Our target was the Thoeris protein ThsB, a TIR-like domain-containing protein from a Chloroflexota bacterium. Thoeris systems defend bacteria against phages.

The target sequence: MDESVSPGDIHDENLPLDEIRRRIRDDHIADSVVTIVLIGRCTWQRKHVDWEISASIIDRPNNERCGVVGLLLPTHPDYDKWPKDRNPRLIPPRLARNIGGNDPFAAIYKWPRKRVSKRVIPKVHRAFLRKDKTPWPDDGLHLFRDNRSGDCHRGWQN

The starting design, a 90-residue minibinder: MKVRKVKIFVDPDDAEDPELQKSIKRLKKMLKLIFGDEPNEASVKQLLKLLREEFKDDDDDELAFDDDDDGDEDDFVFVLLRFLRRIRRR

Co-folded model of the target and the binder:
Amino acid sequence: MDESVSPGDIHDENLPLDEIRRRIRDDHIADSVVTIVLIGRCTWQRKHVDWEISASIIDRPNNERCGVVGLLLPTHPDYDKWPKDRNPRLIPPRLARNIGGNDPFAAIYKWPRKRVSKRVIPKVHRAFLRKDKTPWPDDGLHLFRDNRSGDCHRGWQN
Amino acid sequence: MKVRKVKIFVDPDDAEDPELQKSIKRLKKMLKLIFGDEPNEASVKQLLKLLREEFKDDDDDELAFDDDDDGDEDDFVFVLLRFLRRIRRR
Repeated sequence: MDESVSPGDIHDENLPLDEIRRRIRDDHIADSVVTIVLIGRCTWQRKHVDWEISASIIDRPNNERCGVVGLLLPTHPDYDKWPKDRNPRLIPPRLARNIGGNDPFAAIYKWPRKRVSKRVIPKVHRAFLRKDKTPWPDDGLHLFRDNRSGDCHRGWQN
Repeated sequence: MKVRKVKIFVDPDDAEDPELQKSIKRLKKMLKLIFGDEPNEASVKQLLKLLREEFKDDDDDELAFDDDDDGDEDDFVFVLLRFLRRIRRR
């Protein structure tokens, strides 16, 4: 029994990265107001996560910017750490660029072990209210061309 | 009129957890009710039903302490009040 989703049937590696991002916005995000990124052990390595974050934060007249919020899953190495002790290199780098400074565009919280909806919904609502205020999000990183490699626990290096 | 949606992205490797999938599914239903375009009395009833199901699944007799409780449930009341205002304006 094959329960897996097979993303390899479409060879998007041959497309320019700007076109990949544009297709994600048009096909998957066009009517969204907030994007939730669930962050497990290796999520920071995934090109599709990087693309999704970039597609969410770009603003266009007929496809408005989405709010973004990250939630650490219990499988994340820093799940049980205080925020000040977490390693920012273990979250997607494009998200990491947007959680710092004064009035950051995005935020990182924990996926709750109990009462998930009651605890997550206010965080989504904060992202929804935040999305239309300055400072605008930072999308300056080059998009991933490929998944990153190496030990997930080491995090990204640049 | 643009439909308001909340997208949840999870890596396929993490998506294999059945308890996570159950929680995501319920969260998506509640988000659709809260952010949807045409809330009504039925939307409120369905939201309350989903909240009761979640509470029962987590702790039938008493709430366990969770060191992540930073006041989000008070903020949830605020979200509900904004949602109810949308219904009252119809």

The site had two main parts: a target strand running from Ser32 to Leu38, and a helix from Val116 to Phe128 that mixed hydrophobic residues with lysines and arginines. The binder laid its first strand alongside the target's strand and set its helices against the target's helix. Every structure and every effect on binding that I describe was predicted by computation, and none was measured. Each design made swaps in the binder that was best at that point, which I call the parent.

## Design 1: K7V+L63W+A64D+D72E

We began with four swaps. On the binder's first strand, Lys7 formed a salt bridge with the target's Glu52. In a loop, Leu63 grazed target Arg115 and Ala64 had no lasting contact, while Asp72, in the third helix, paired with target Lys123 and Arg126.

The combination appeared inconsequential for predicted binding, so the parent stayed. Val7 lost the salt bridge but kept the backbone hydrogen bonds to target Val34 and Ile36. Trp63 found no steady partner, and Asp64 and Glu72 both paired with target Arg119. Perhaps the new charge pairs offset the lost ones, or perhaps none mattered much.

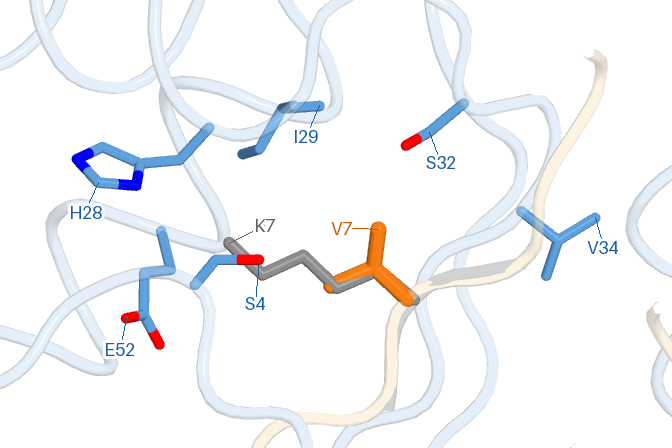
The K7V swap, with the old side chain in gray, the new one in orange, and target residues including Ser32, Val34 and Glu52 in blue. Throughout, dashed lines are the polar contacts of just the one model drawn; the discussion ignores those that don't recur across predictions.

## Design 2: F9L+L20F+I24L+D59E

The binder's Phe9, on the first strand, lay against target His48, Val49 and Glu52. In the first helix, Leu20 touched target Leu73 and Trp111, and Ile24 touched Leu38 and Trp111. Asp59, in the second helix, made no regular contact.

Relative to the parent, the model rated this set as likely beneficial for binding, and it became the new parent. Leu9 settled against target Thr35, Val37 and Glu52, keeping the strand pairing. Phe20 reached target Leu38 as well as Leu73 and Trp111, Leu24 kept only Trp111, and Glu59 remained out of contact. The binder's unchanged Asp14 also gained hydrogen bonds to target Thr75 and the backbone of Arg41. The nonpolar side chains may have fitted better in this arrangement, with the larger ring at position 20 spanning the hydrophobic patch, but no single swap could be credited.

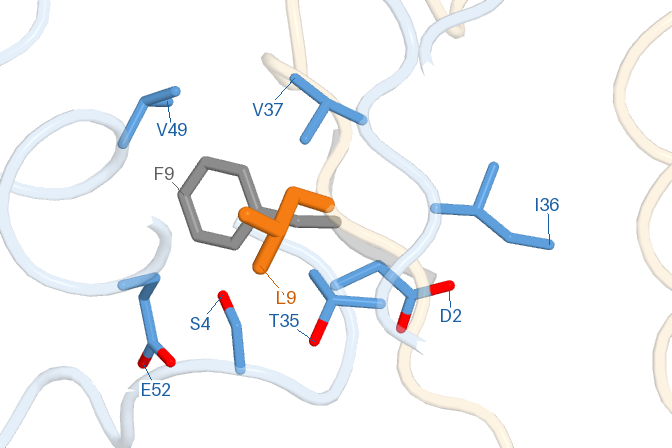
The F9L swap, with target Thr35, Ile36, Val37, Val49 and Glu52.

## Design 3: R26F+L31V+E54T+F55L

In the binder's first helix, Arg26 brushed target Ser117, and Leu31 rested on Ile121 and Val124. In the second, Glu54 hydrogen-bonded to target Ser117 and to the backbone from Val116 to Lys118, while Phe55 leaned on Arg115.

With these swapped in, the design ended up a weaker predicted binder, and we kept the parent. Phe26 still only brushed Ser117, Val31 hardly reached Ile121, and Leu55 just grazed Lys118. Thr54 touched Lys118 but made none of the glutamate's hydrogen bonds. A carboxylate suits the start of a helix, where backbone NH groups lack partners, so losing it was a plausible cost. So was the thinner packing at position 31.

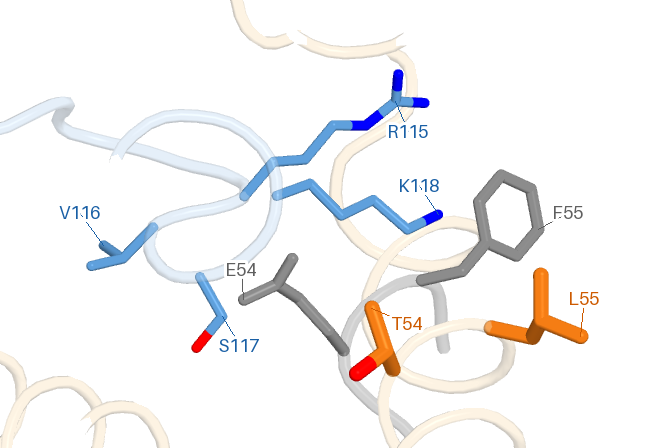
The E54T+F55L swaps, with target Arg115, Val116, Ser117 and Lys118.

## Design 4: K32D

Lys32 sat in the binder's first helix, with no sustained contact with the target. The modelled grip of the K32D variant neither tightened nor loosened, and the parent stood. Asp32 made no contact either, which probably explained why even a reversal of charge went unnoticed.

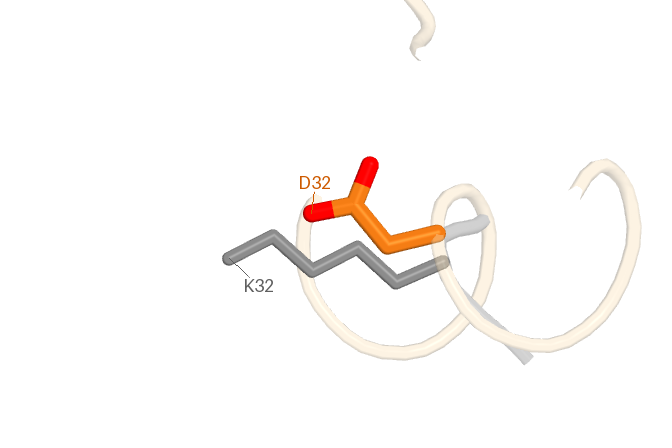
The K32D swap, with no target residue near enough to draw.

## Design 5: A64N

The binder's Ala64 lay in an acidic loop and had no stable partner on the target. From the prediction, one would expect A64N to bind just as tightly as the parent, and it was not carried forward. Asparagine could offer hydrogen bonds, but here it found nothing on the target to hold.

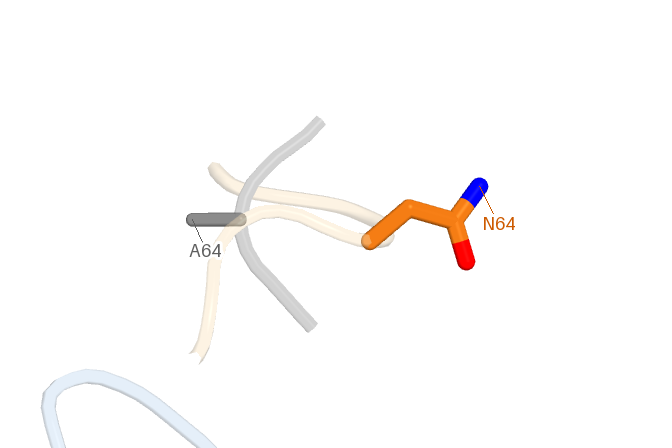
The A64N swap, with the old binder laid onto the new pose and no target residue close enough to show.

## Design 6: K7T+L9N+L24I+V79Q

The binder's Lys7 paired with target Glu52, and Leu9 sat against Thr35, Val37 and Glu52. Leu24 touched target Trp111, and Val79, in the third helix, touched His125.

In the model, these swaps appeared detrimental to binding, and they were dropped. Thr7 gave up the salt bridge and hydrogen-bonded to target Ser32. Asn9 hydrogen-bonded to Glu52 but left Thr35 and Val37. Ile24 kept Trp111, whereas Gln79 lost His125, and the binder's nearby Asp75 let go of target Pro122 and Arg126. The new hydrogen bonds may have been poor payment for the lost packing, since polar groups must shed water to make them.

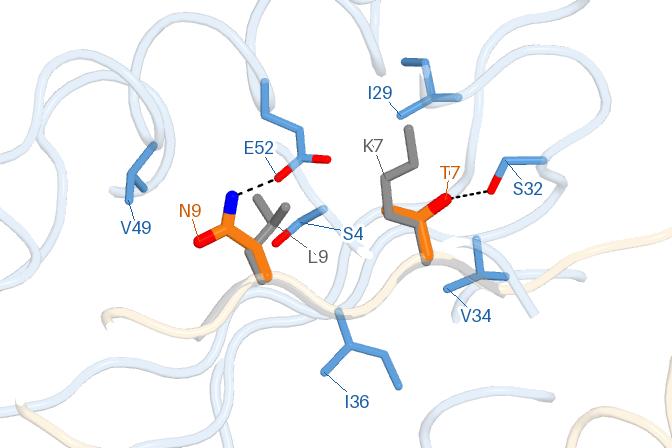
The K7T+L9N swaps, with target Ser32, Val34, Ile36, Val49 and Glu52.

## Design 7: R4I

Arg4, early in the binder's first strand, lay against target Val33 and Phe128. R4I was computed as likely beneficial for binding relative to the parent, and it took the parent's place.

Ile4 touched only Phe128. Next door, the binder's Lys5 gained a backbone hydrogen bond with target Val34, although Val6 lost its packing on Val34 and Val124. This was a lone swap, so the gain belonged to it. My reading was that isoleucine, nonpolar and well suited to strands, made a better neighbor for the aromatic ring than a flexible, charged arginine.

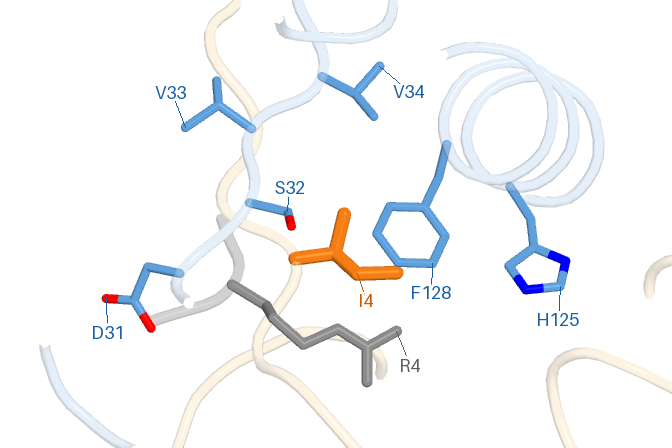
The R4I swap, with target Val33, Val34, His125 and Phe128.

## Design 8: E53Q

Glu53, in the binder's second helix, had no persistent contact with the target. With E53Q swapped in, the design was predicted to bind just like the parent, which we retained. Gln53 also stayed clear of the target. A salt bridge from the binder's Asp66 to target Arg115 disappeared, apparently at little cost.

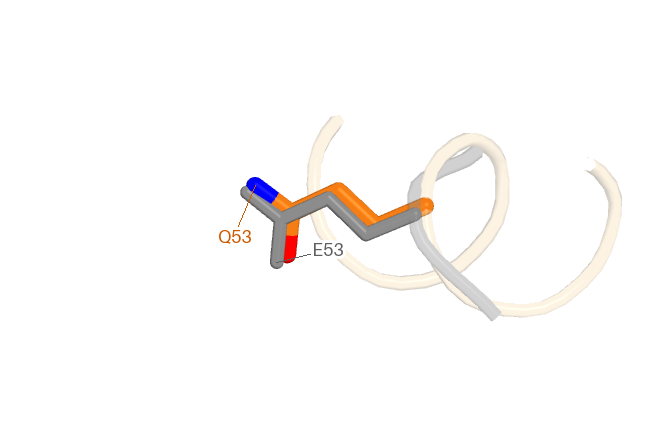
The E53Q swap, with no target residue in drawing range.

## Design 9: D14E+R26H+I34L+F76D

The binder's Asp14, in a loop, touched target Gly40 and hydrogen-bonded to Arg41 and Thr75. Arg26 skimmed target Ser117, and Ile34, in the first helix, touched Ile121. Phe76, in the third helix, lay across target Lys118, Ile121 and Pro122.

The predicted grip of this variant loosened sharply, and the parent stayed. The binder shifted on the target. Glu14 kept the loop's hydrogen bonds and His26 made one to Ser117, but Leu34 scarcely met Ile121 and Asp76 had no steady contact at all. I suspected F76D most, because it put a small, charged group where a large ring had covered nonpolar surface, though it was never tested alone.

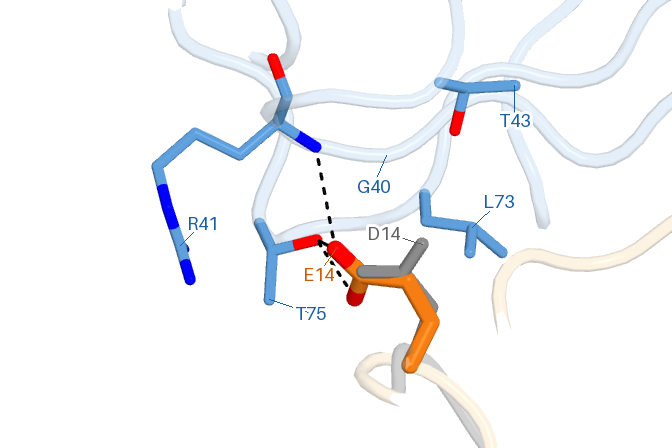
The D14E swap, with target Gly40, Arg41, Thr43, Leu73 and Thr75.

## Design 10: I4V

The binder's Ile4 rested on target Phe128. From the model, one would expect I4V to bind more weakly than the parent, so isoleucine stayed.

Val4 touched both Val33 and Phe128, just as arginine once had, so touching more residues did not signal a better fit. Elsewhere, the binder's Lys5 lost its salt bridge to target Asp31, and its Phe35 lost target Val124. Valine is also nonpolar and favors strands, so those traits were evidently not enough. Isoleucine's extra carbon may have filled the space better.

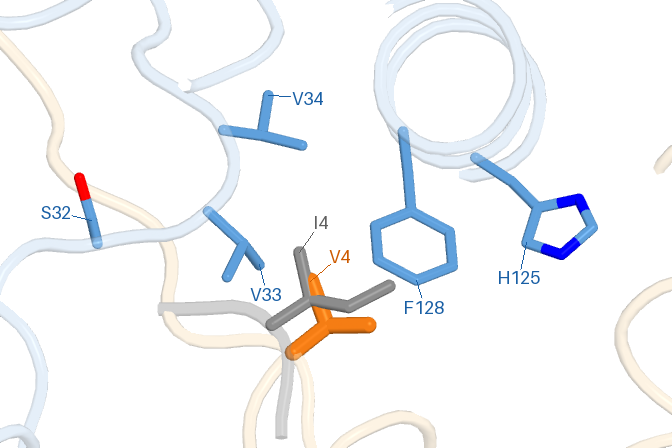
The I4V swap, with target Val33, Val34, His125 and Phe128.

## Design 11: K29Q

Lys29, in the binder's first helix, did not engage the target. K29Q appeared inconsequential for computed binding, and the parent was unchanged. Gln29 was equally detached, and since both residues sit comfortably in helices, there was presumably little to disturb.

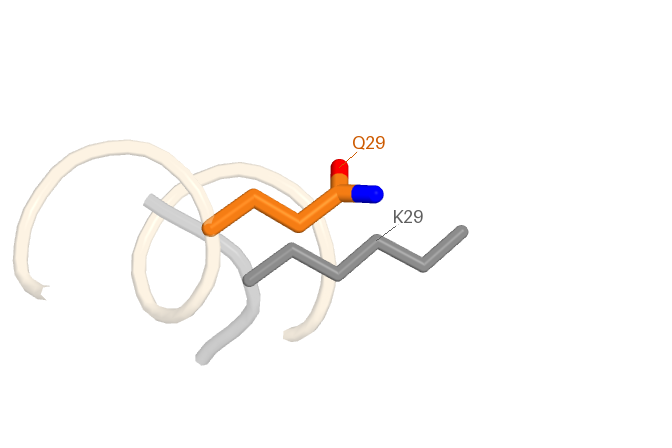
The K29Q swap, with no target residue close enough to appear.

## Design 12: V3Y+L9N+L31V+E54Q

The binder's Val3, just before the first strand, grazed target Ser32. Leu9 touched target Thr35, Val37 and Glu52, Leu31 touched Ile121 and Val124, and Glu54 hydrogen-bonded to Ser117 and Lys118.

Relative to the parent, the prediction made this set likely very detrimental to binding, and it was set aside. All four new residues made only glancing contact. Position 9 lost its backbone pairing with target Ile36 and Leu38, and Gln54, despite resembling glutamate in shape, lost the hydrogen bonds. L9N, L31V and a replacement of Glu54 had each now featured in two designs predicted to be weaker, which suggested that these positions mattered without separating their effects.

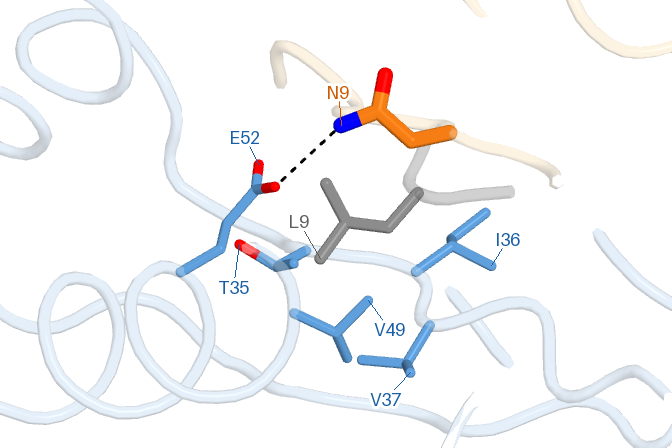
The L9N swap, with target Thr35, Ile36, Val37, Val49 and Glu52.

## Design 13: I4V+D13W+R26T+M30V

The binder's Ile4 lay on target Phe128, and its loop residue Asp13 formed a salt bridge with Arg46. In the first helix, Arg26 brushed target Ser117, while Met30 rested on Ser117 and Ile121.

With these swapped in, the design ended up a much weaker predicted binder, and the parent held. Val4 again touched Val33 and Phe128, and Trp13 lost the salt bridge, only skimming Arg46. Thr26 and Val30 kept their predecessors' partners, but the binder's Leu27 lost target Ile121. I4V alone had cost less, so the other swaps probably added to the damage. The missing charge pair could have contributed, as could threonine and valine, whose branching near the backbone suits helices poorly.

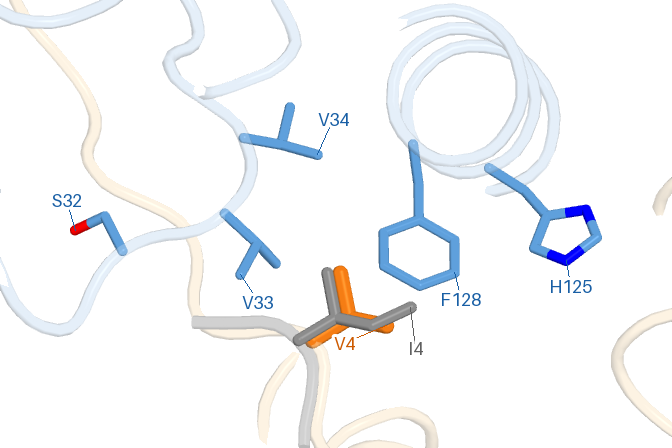
The I4V swap in this design, with target Val33, Val34, His125 and Phe128.

## Design 14: M1L

Met1, at the binder's N-terminus, had no regular contact with the target. The computed grip of the M1L variant was neither tighter nor looser, so we kept the parent. Leu1 remained free. In the binder's distant acidic loop, contact with target Lys114 passed from Ala64 to Asp61 and Leu63, which probably reflected a mobile loop.

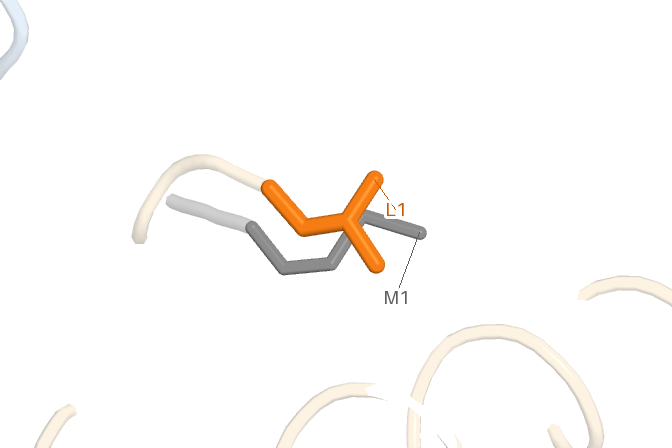
The M1L swap, with no target residue near enough to include.

## Design 15: K32D

K32D came up again, now in the parent carrying Ile4, where the binder's Lys32 still had no steady contact. One would expect from the model that this variant would bind just as tightly as the parent, and it was not adopted. Asp32 again found no partner, in agreement with the earlier result.

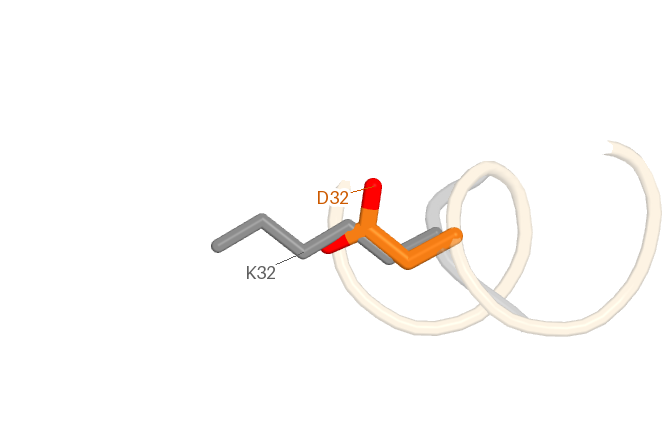
The K32D swap in the Ile4 parent, with no target residue close enough to draw.

## What this target wanted

The best design overall was design 7, which carried R4I+F9L+L20F+I24L+D59E. It was predicted to bind better than the start, with a confidently modelled interface.

Its sequence: MKVIKVKILVDPDDAEDPEFQKSLKRLKKMLKLIFGDEPNEASVKQLLKLLREEFKDDEDDELAFDDDDDGDEDDFVFVLLRFLRRIRRR

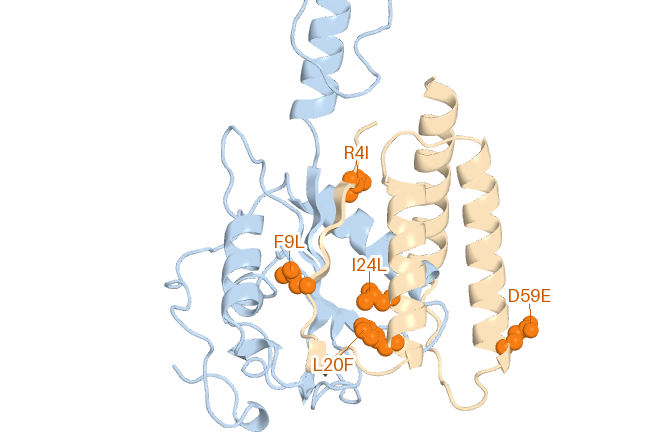
The whole final complex, with the target in pale blue, the binder in pale orange, and side chains that differ from the start as orange spheres.

The predictions favored a binder strand whose residues 5, 7 and 9 paired backbone to backbone with the target's strand, with leucine at position 9 against target Thr35 and Val37. The clearest lesson was position 4, where isoleucine beside target Phe128 outdid both arginine and valine.

They also favored sizeable nonpolar side chains on the binder's helices: Phe20 and Leu24 at target Trp111, and Leu27, Met30, Leu31, Ile34, Phe35 and Phe76 around target Ile121. Acidic binder residues completed the interface, with Glu54 at the start of the target's helix, Asp11 and Asp13 at Arg46, Asp14 at Arg41 and Thr75, and Asp72 and Asp75 at Arg126. Support for these positions came from modelled contacts and combined swaps, so it was less direct.

The changes to avoid, by the same predictions and with the same caution, were polar residues at binder positions 9 and 76, a smaller side chain at 31, and loss of the carboxylate at 13 or 54. The single swaps at positions 1, 29, 32, 53 and 64, where the side chains had no steady contact with the target, left predicted binding about where it was.